# A nanobody against a putative restriction endonuclease domain

A valine in a loop of the target stood out in this site, because the starting nanobody met it with framework, CDR2 and CDR3 residues. The target was a putative restriction endonuclease domain-containing protein from Actinomycetes. Nothing was measured in the lab: every structure and outcome here was computed.

Target sequence: MLMLRLLERSLRPPEEFLVAREMTVTLGLRQRPEPDILIVRRSAFTAKTTSFKPEDVHLAVEVVSDESRERDRTTKPIKYSDAGIRHFWRVEQEDALPVVYTFELEPSVRAYVPTGIHRKRLRTSIGFDVDIDLDLEAAAR

Starting nanobody: QLQLVESGGGLVQAGGSMRLSCAASRNDGFYVVGWHRQAPGKQRELVAKIIAGRITYADSVKGRFTISRDNTKNTVYLQMNSLKVEDTAVYYCAAILEGEPGLYWGQGTQVTVSS

In silico complex, binder last:
């Protein structure tokens, strides 16, 4: 919860994108995973939107819990990269501190290539610059 | 550094079988390993891949090709059965390592399927 609040408040994409929480992505007839946070094209989000197509998803974020660890490290990233979602972040904790693992799609193999491991501060580019202070204590105030 | 070396290619008649091998210089830390191919004048395309033990095949090779891995020999295999002339291509081994940036390719091995 606190990590999701931090990320949702701190992500400031350009106007063509929106930040969405806990919305499904329709990958097929019976495959509708729900990333913890999404960045999607603005044109795909209307008052009637209940699920996104993968081509409208720019970033998917999973915040790993002990219960979801295997799925968030393996199953979901594979589904997202197979669907062509360009950017993926996996957020974990080490000694109660957040660690963000960032990935980018390699189209030639349709799989994610690691692009960084970020502690204390997330500085990266996903078609626009991201610079987020990963201070959970400050976010709680 | 990761080095990938393909072997096992050559000439084969349509309907025949062939097994390609990809020897890796490291035994651990693989997130993705797989096979791709490029026919003359075409773009390189996926044939088969293993991601964290999950296998994916291109539709054009399902039921005919089998990817497997022998961790004791640091080798990834592609068993190709019921070969067709359209399978003629240079076959490349590819890998992505866990926790390290980089996409690694082998030099390729030629497979030629004659009618």

Numbering runs sequentially along each chain and follows no antibody scheme. That valine, V109, lay against binder H36, L103 and W105, while binder K49 hydrogen-bonded to its backbone. Each variant carried one edit to the reference, the best nanobody so far.

## 1. A52V

Binder A52, in CDR2, rested against target T74. The A52V variant was predicted to bind less tightly than the reference. It could not be placed confidently on the target, but a branched side chain may be too bulky beside T74.

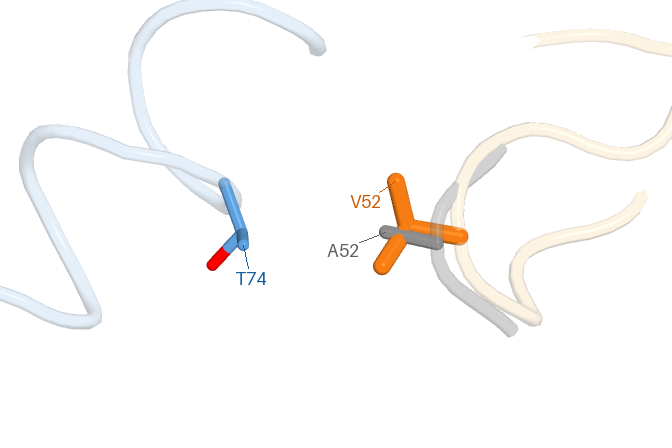
A52V beside target T74, with the old side chain in gray, the new one in orange and the target in blue. The close-ups each come from a single predicted structure, whose polar contacts are dashed; the text goes by what most predictions agree on, which may be fewer bonds.

## 2. I51M

I51, also in CDR2, lay against I78 in a target helix. Compared with the reference, I51M produced looser predicted binding. No reliable pose emerged; flexible methionine probably matches that hydrophobic spot less well than compact isoleucine.

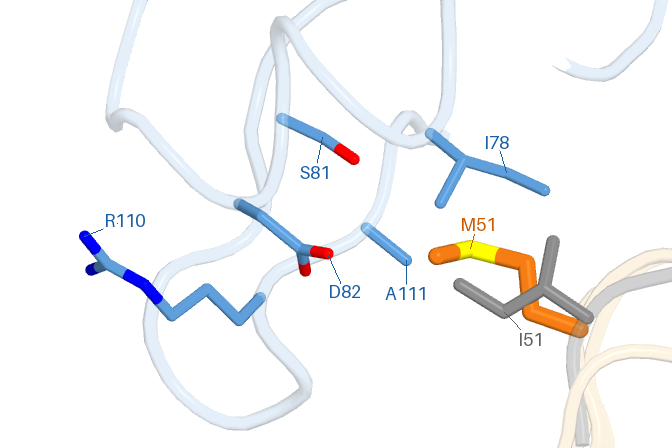
I51M with target I78, S81, D82, R110 and A111.

## 3. Y31V

Y31, in CDR1, only grazed target P77, I78 and Y112. With Y31V in place, modelled binding was weaker than for the reference. The new pose was uncertain, and such light contacts hardly explain the loss, though the ring may help shape CDR1.

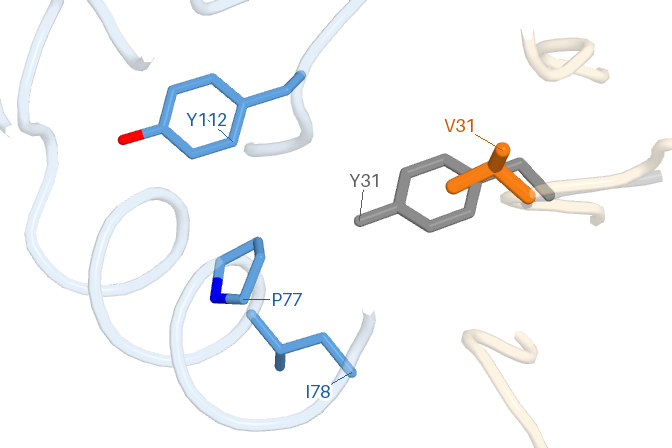
Y31V with target P77, I78 and Y112.

## 4. A52G

A52G removed the methyl group that met target T74. This edit impaired predicted binding, leaving no dependable pose. Since valine also lost here, alanine seems to offer a useful contact with little bulk, and glycine may additionally loosen the loop.

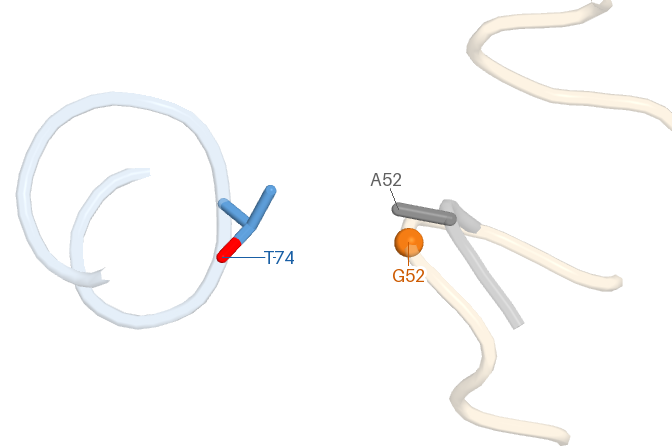
A52G beside target T74.

## 5. L103I

L103, in CDR3, sat against target E106 and V109. L103I was expected to weaken binding. Its contacts could not be assigned, but the two side chains are equal in size, which points to the position of the branch.

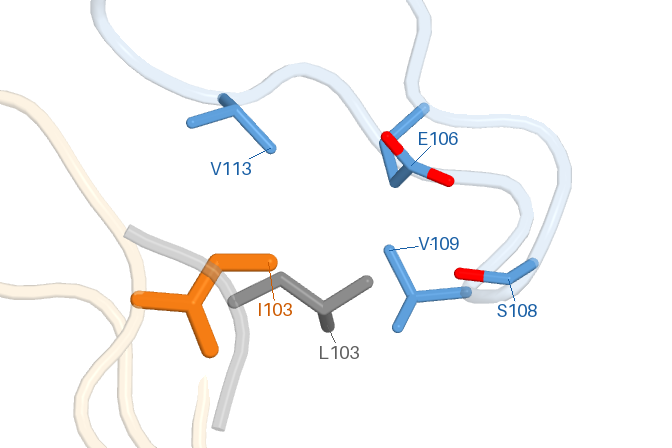
L103I with target E106, S108, V109 and V113.

## 6. L103N

L103N put a polar amide where leucine had covered target E106 and V109. Upon this edit, the complex was predicted to form far less readily. There was no convincing pose, and the likely cost was losing hydrophobic contact with the valine.

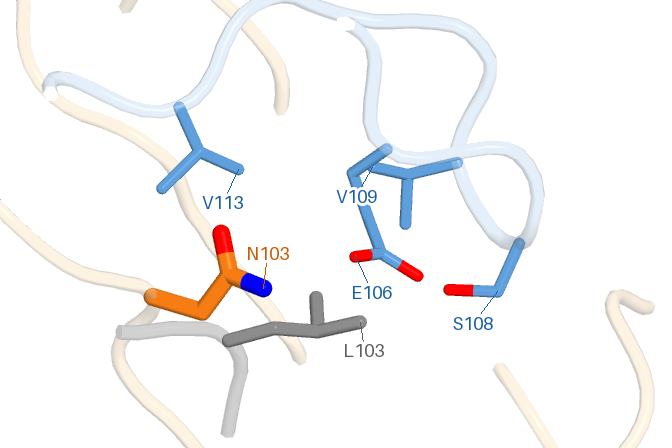
L103N with target E106, S108, V109 and V113.

## 7. L103M

L103M offered an unbranched hydrophobic side chain at the same contact with target E106 and V109. The modelled complex was less tight than the reference, and its geometry was uncertain. Together, the edits here suggest that hydrophobicity limits the damage but that leucine's shape matters too.

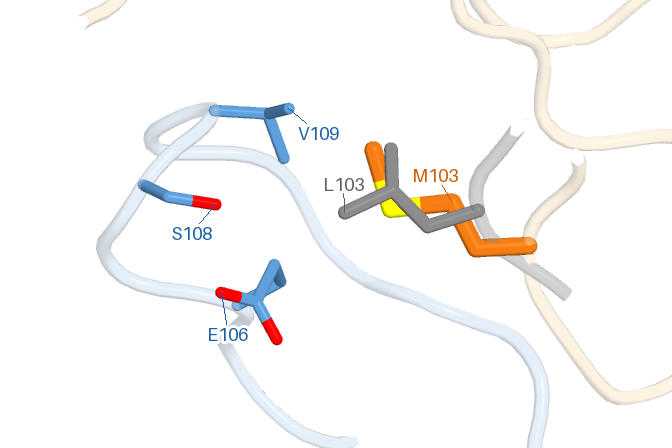
L103M with target E106, S108 and V109.

## 8. F30I

F30, in CDR1, had no consistent contact with the target. F30I produced tighter predicted binding and became the reference. I30 made no consistent contact either, but binder V32 now met target A111, and binder I96 reached target V109. The effect was probably indirect, perhaps through a resettling of the loops.

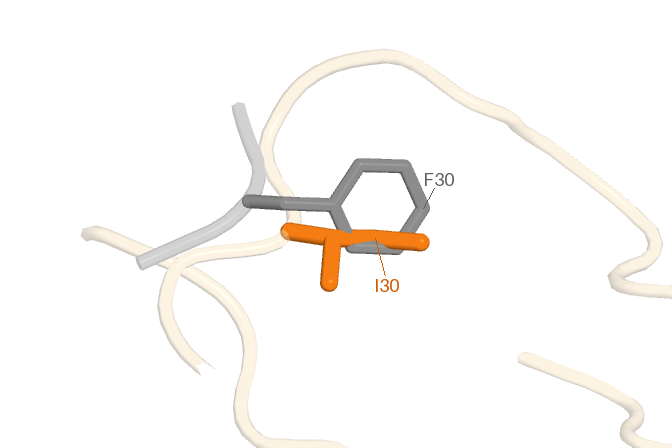
F30I, with no target residue near enough to draw.

## 9. E98S

E98, in CDR3, likewise lacked a lasting target contact. With E98S in place, computed binding was about the same as for the reference, and the edit was not kept. Serine just brushed target P114, and the lost charge apparently mattered little.

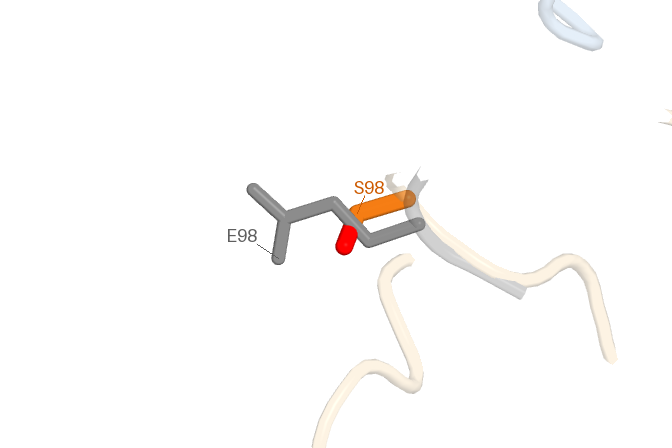
E98S, with no target residue near enough to draw.

## 10. E100P

E100, in CDR3, made glancing contact with target P114. E100P impaired predicted binding. No pose could be trusted, but with so little contact to lose, proline's restriction of the loop backbone is a plausible cause.

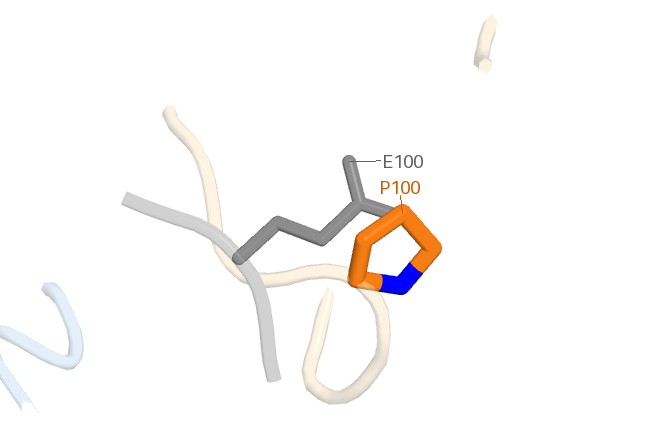
E100P, with no target residue near enough to draw.

## 11. G99Q

Neighbouring G99 also skimmed target P114. G99Q was expected to improve binding and joined F30I in the reference. Glutamine still only skimmed P114, and the contact between binder V32 and target A111 disappeared, so the contacts do not explain the gain.

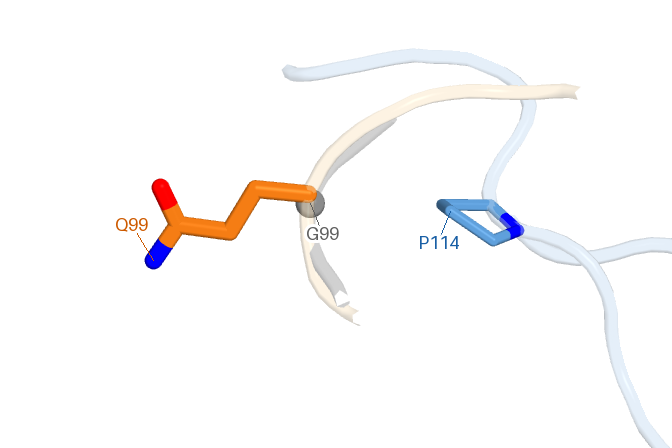
G99Q beside target P114.

## 12. K49M

K49, in CDR2, formed a salt bridge with target D82 and hydrogen bonds to the backbone of target V109 and R110. Upon K49M, the complex was predicted to form far less readily, and no reliable pose remained. Methionine keeps much of lysine's length but lacks its amino group, so the loss of those polar interactions was probably responsible.

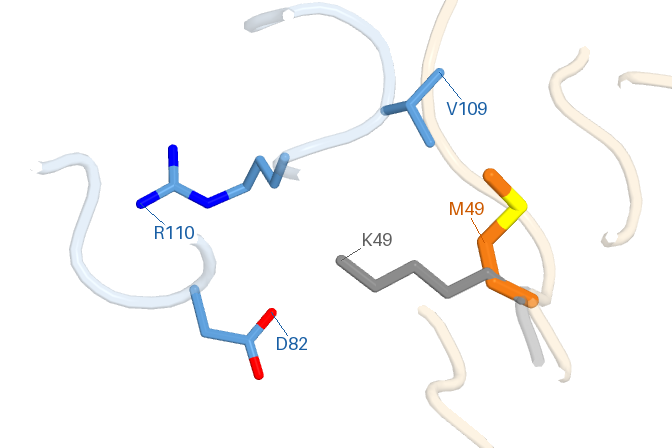
K49M laid onto the earlier design's pose, with target D82, V109 and R110.

## 13. G102W

G102, in CDR3, lightly touched target V113. The G102W variant was predicted to bind much less tightly than the reference. Its placement was unresolved; there may be no room for a side chain here, or the loop may need glycine's backbone freedom.

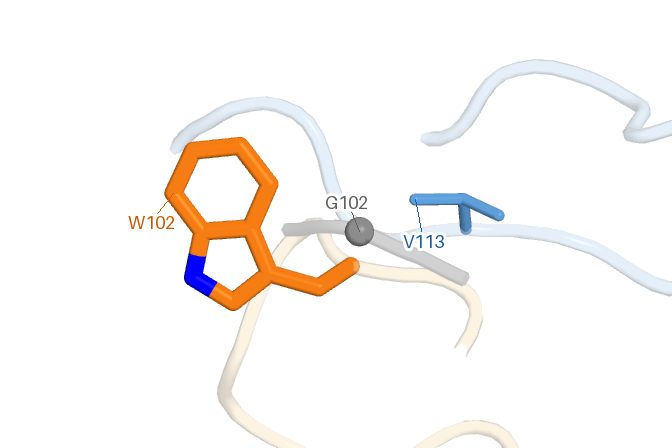
G102W beside target V113.

## 14. I96V

I96, in CDR3, spanned target V109 and V113. Compared with the reference, I96V produced far looser modelled binding. Valine kept the contact with V113 but no longer reached V109, suggesting that isoleucine's extra carbon is needed to bridge the pair.

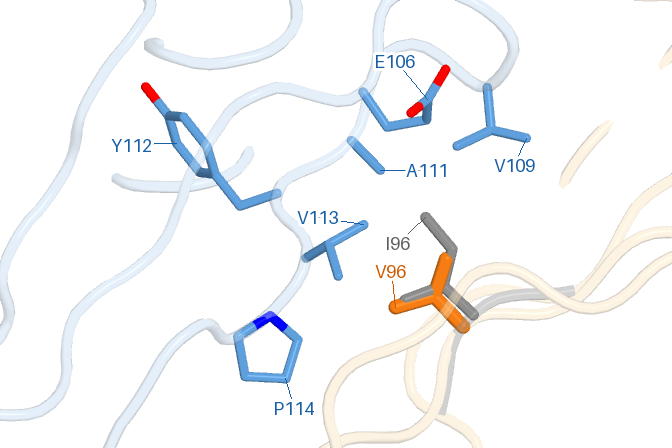
I96V with target E106, V109, A111, Y112, V113 and P114.

## 15. R54L

In the reference, R54 of CDR2 hydrogen-bonded to target T75 and leaned on target I78. With R54L in place, predicted binding was weaker. Leucine retained the I78 contact, and binder W105 regained one with target V109, but the hydrogen bond was gone. Arginine's charged tip therefore seems to contribute something that packing did not replace.

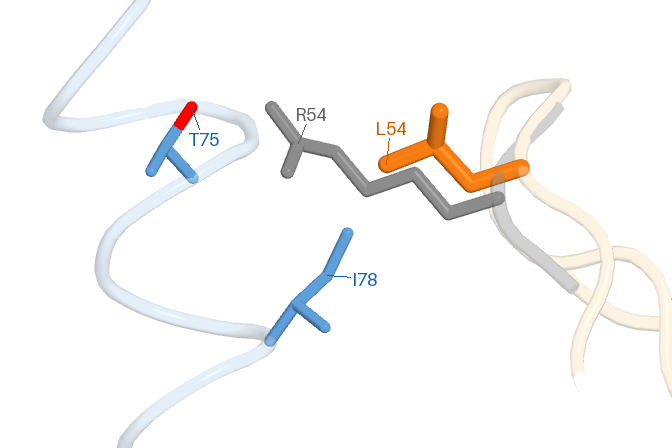
R54L with target T75 and I78.

## 16. Q99K

Q99K added a positive charge at the CDR3 position that grazed target P114. It did not appreciably move predicted binding, so glutamine stayed. Lysine brushed target P114 and I117, apparently too lightly to matter.

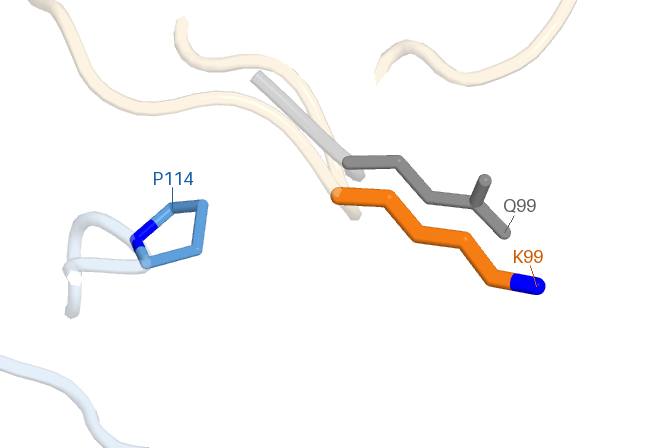
Q99K beside target P114.

## 17. G102D

G102D placed a small acidic side chain where glycine had just touched target V113. It was expected to weaken binding greatly, and gave no credible pose. That both aspartate and tryptophan fared so badly suggests a need for glycine itself, for either its size or its flexibility.

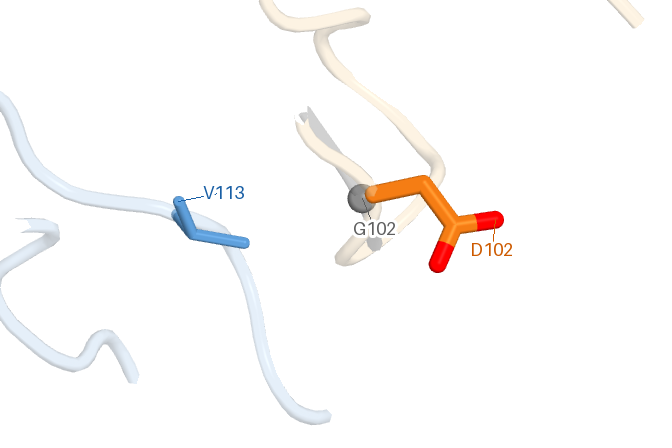
G102D beside target V113.

## 18. T56D

T56, in CDR2, had no persistent target contact. Upon T56D, the complex was predicted to form far more readily, and the edit was kept. D56 lay near target D82, a pairing of like charges that would ordinarily be unfavorable. However, binder R54 gave up its packing against target I78 and formed a salt bridge with D82, while binder K49 lost its own. The aspartate may have reorganized these charges to advantage, though the contacts alone do not account for so large a gain.

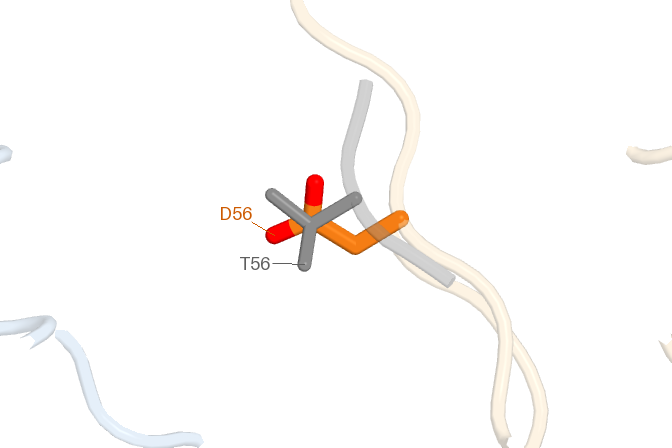
T56D, shown without any target residue.

## The final design

The best design carried F30I, G99Q and T56D. It had a confidently modelled interface and was predicted to bind far better than the starting nanobody.

Final sequence: QLQLVESGGGLVQAGGSMRLSCAASRNDGIYVVGWHRQAPGKQRELVAKIIAGRIDYADSVKGRFTISRDNTKNTVYLQMNSLKVEDTAVYYCAAILEQEPGLYWGQGTQVTVSS

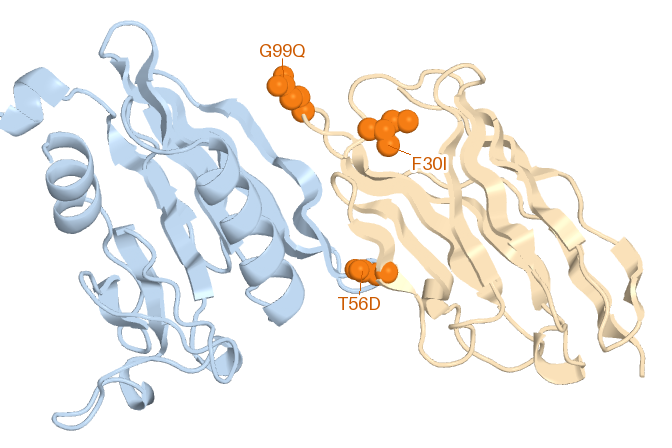
The whole final complex, with the target in pale blue, the binder in pale orange and the side chains that differ from the start as orange spheres.

## What this target wants

The predictions favor closely fitted aliphatic side chains around target V109: isoleucine at binder position 96, bridging to target V113, and leucine at 103, also covering target E106. Against the target's I78 region, they favor isoleucine at binder position 51, with alanine at 52 and tyrosine at 31.

On the polar side, they favor binder K49 hydrogen-bonded to the backbone of target V109 and R110, and binder R54 paired with target D82, with binder D56 nearby. At the binder's periphery, isoleucine suits position 30, glutamine or lysine suits 99, and 98 accepts glutamate or serine.

The predictions argue most strongly against shortening binder I96, making L103 polar, removing the amino group of K49 or giving G102 a side chain. Proline at 100, leucine at 54 and even conservative swaps at 51, 52 and 103 are also best avoided.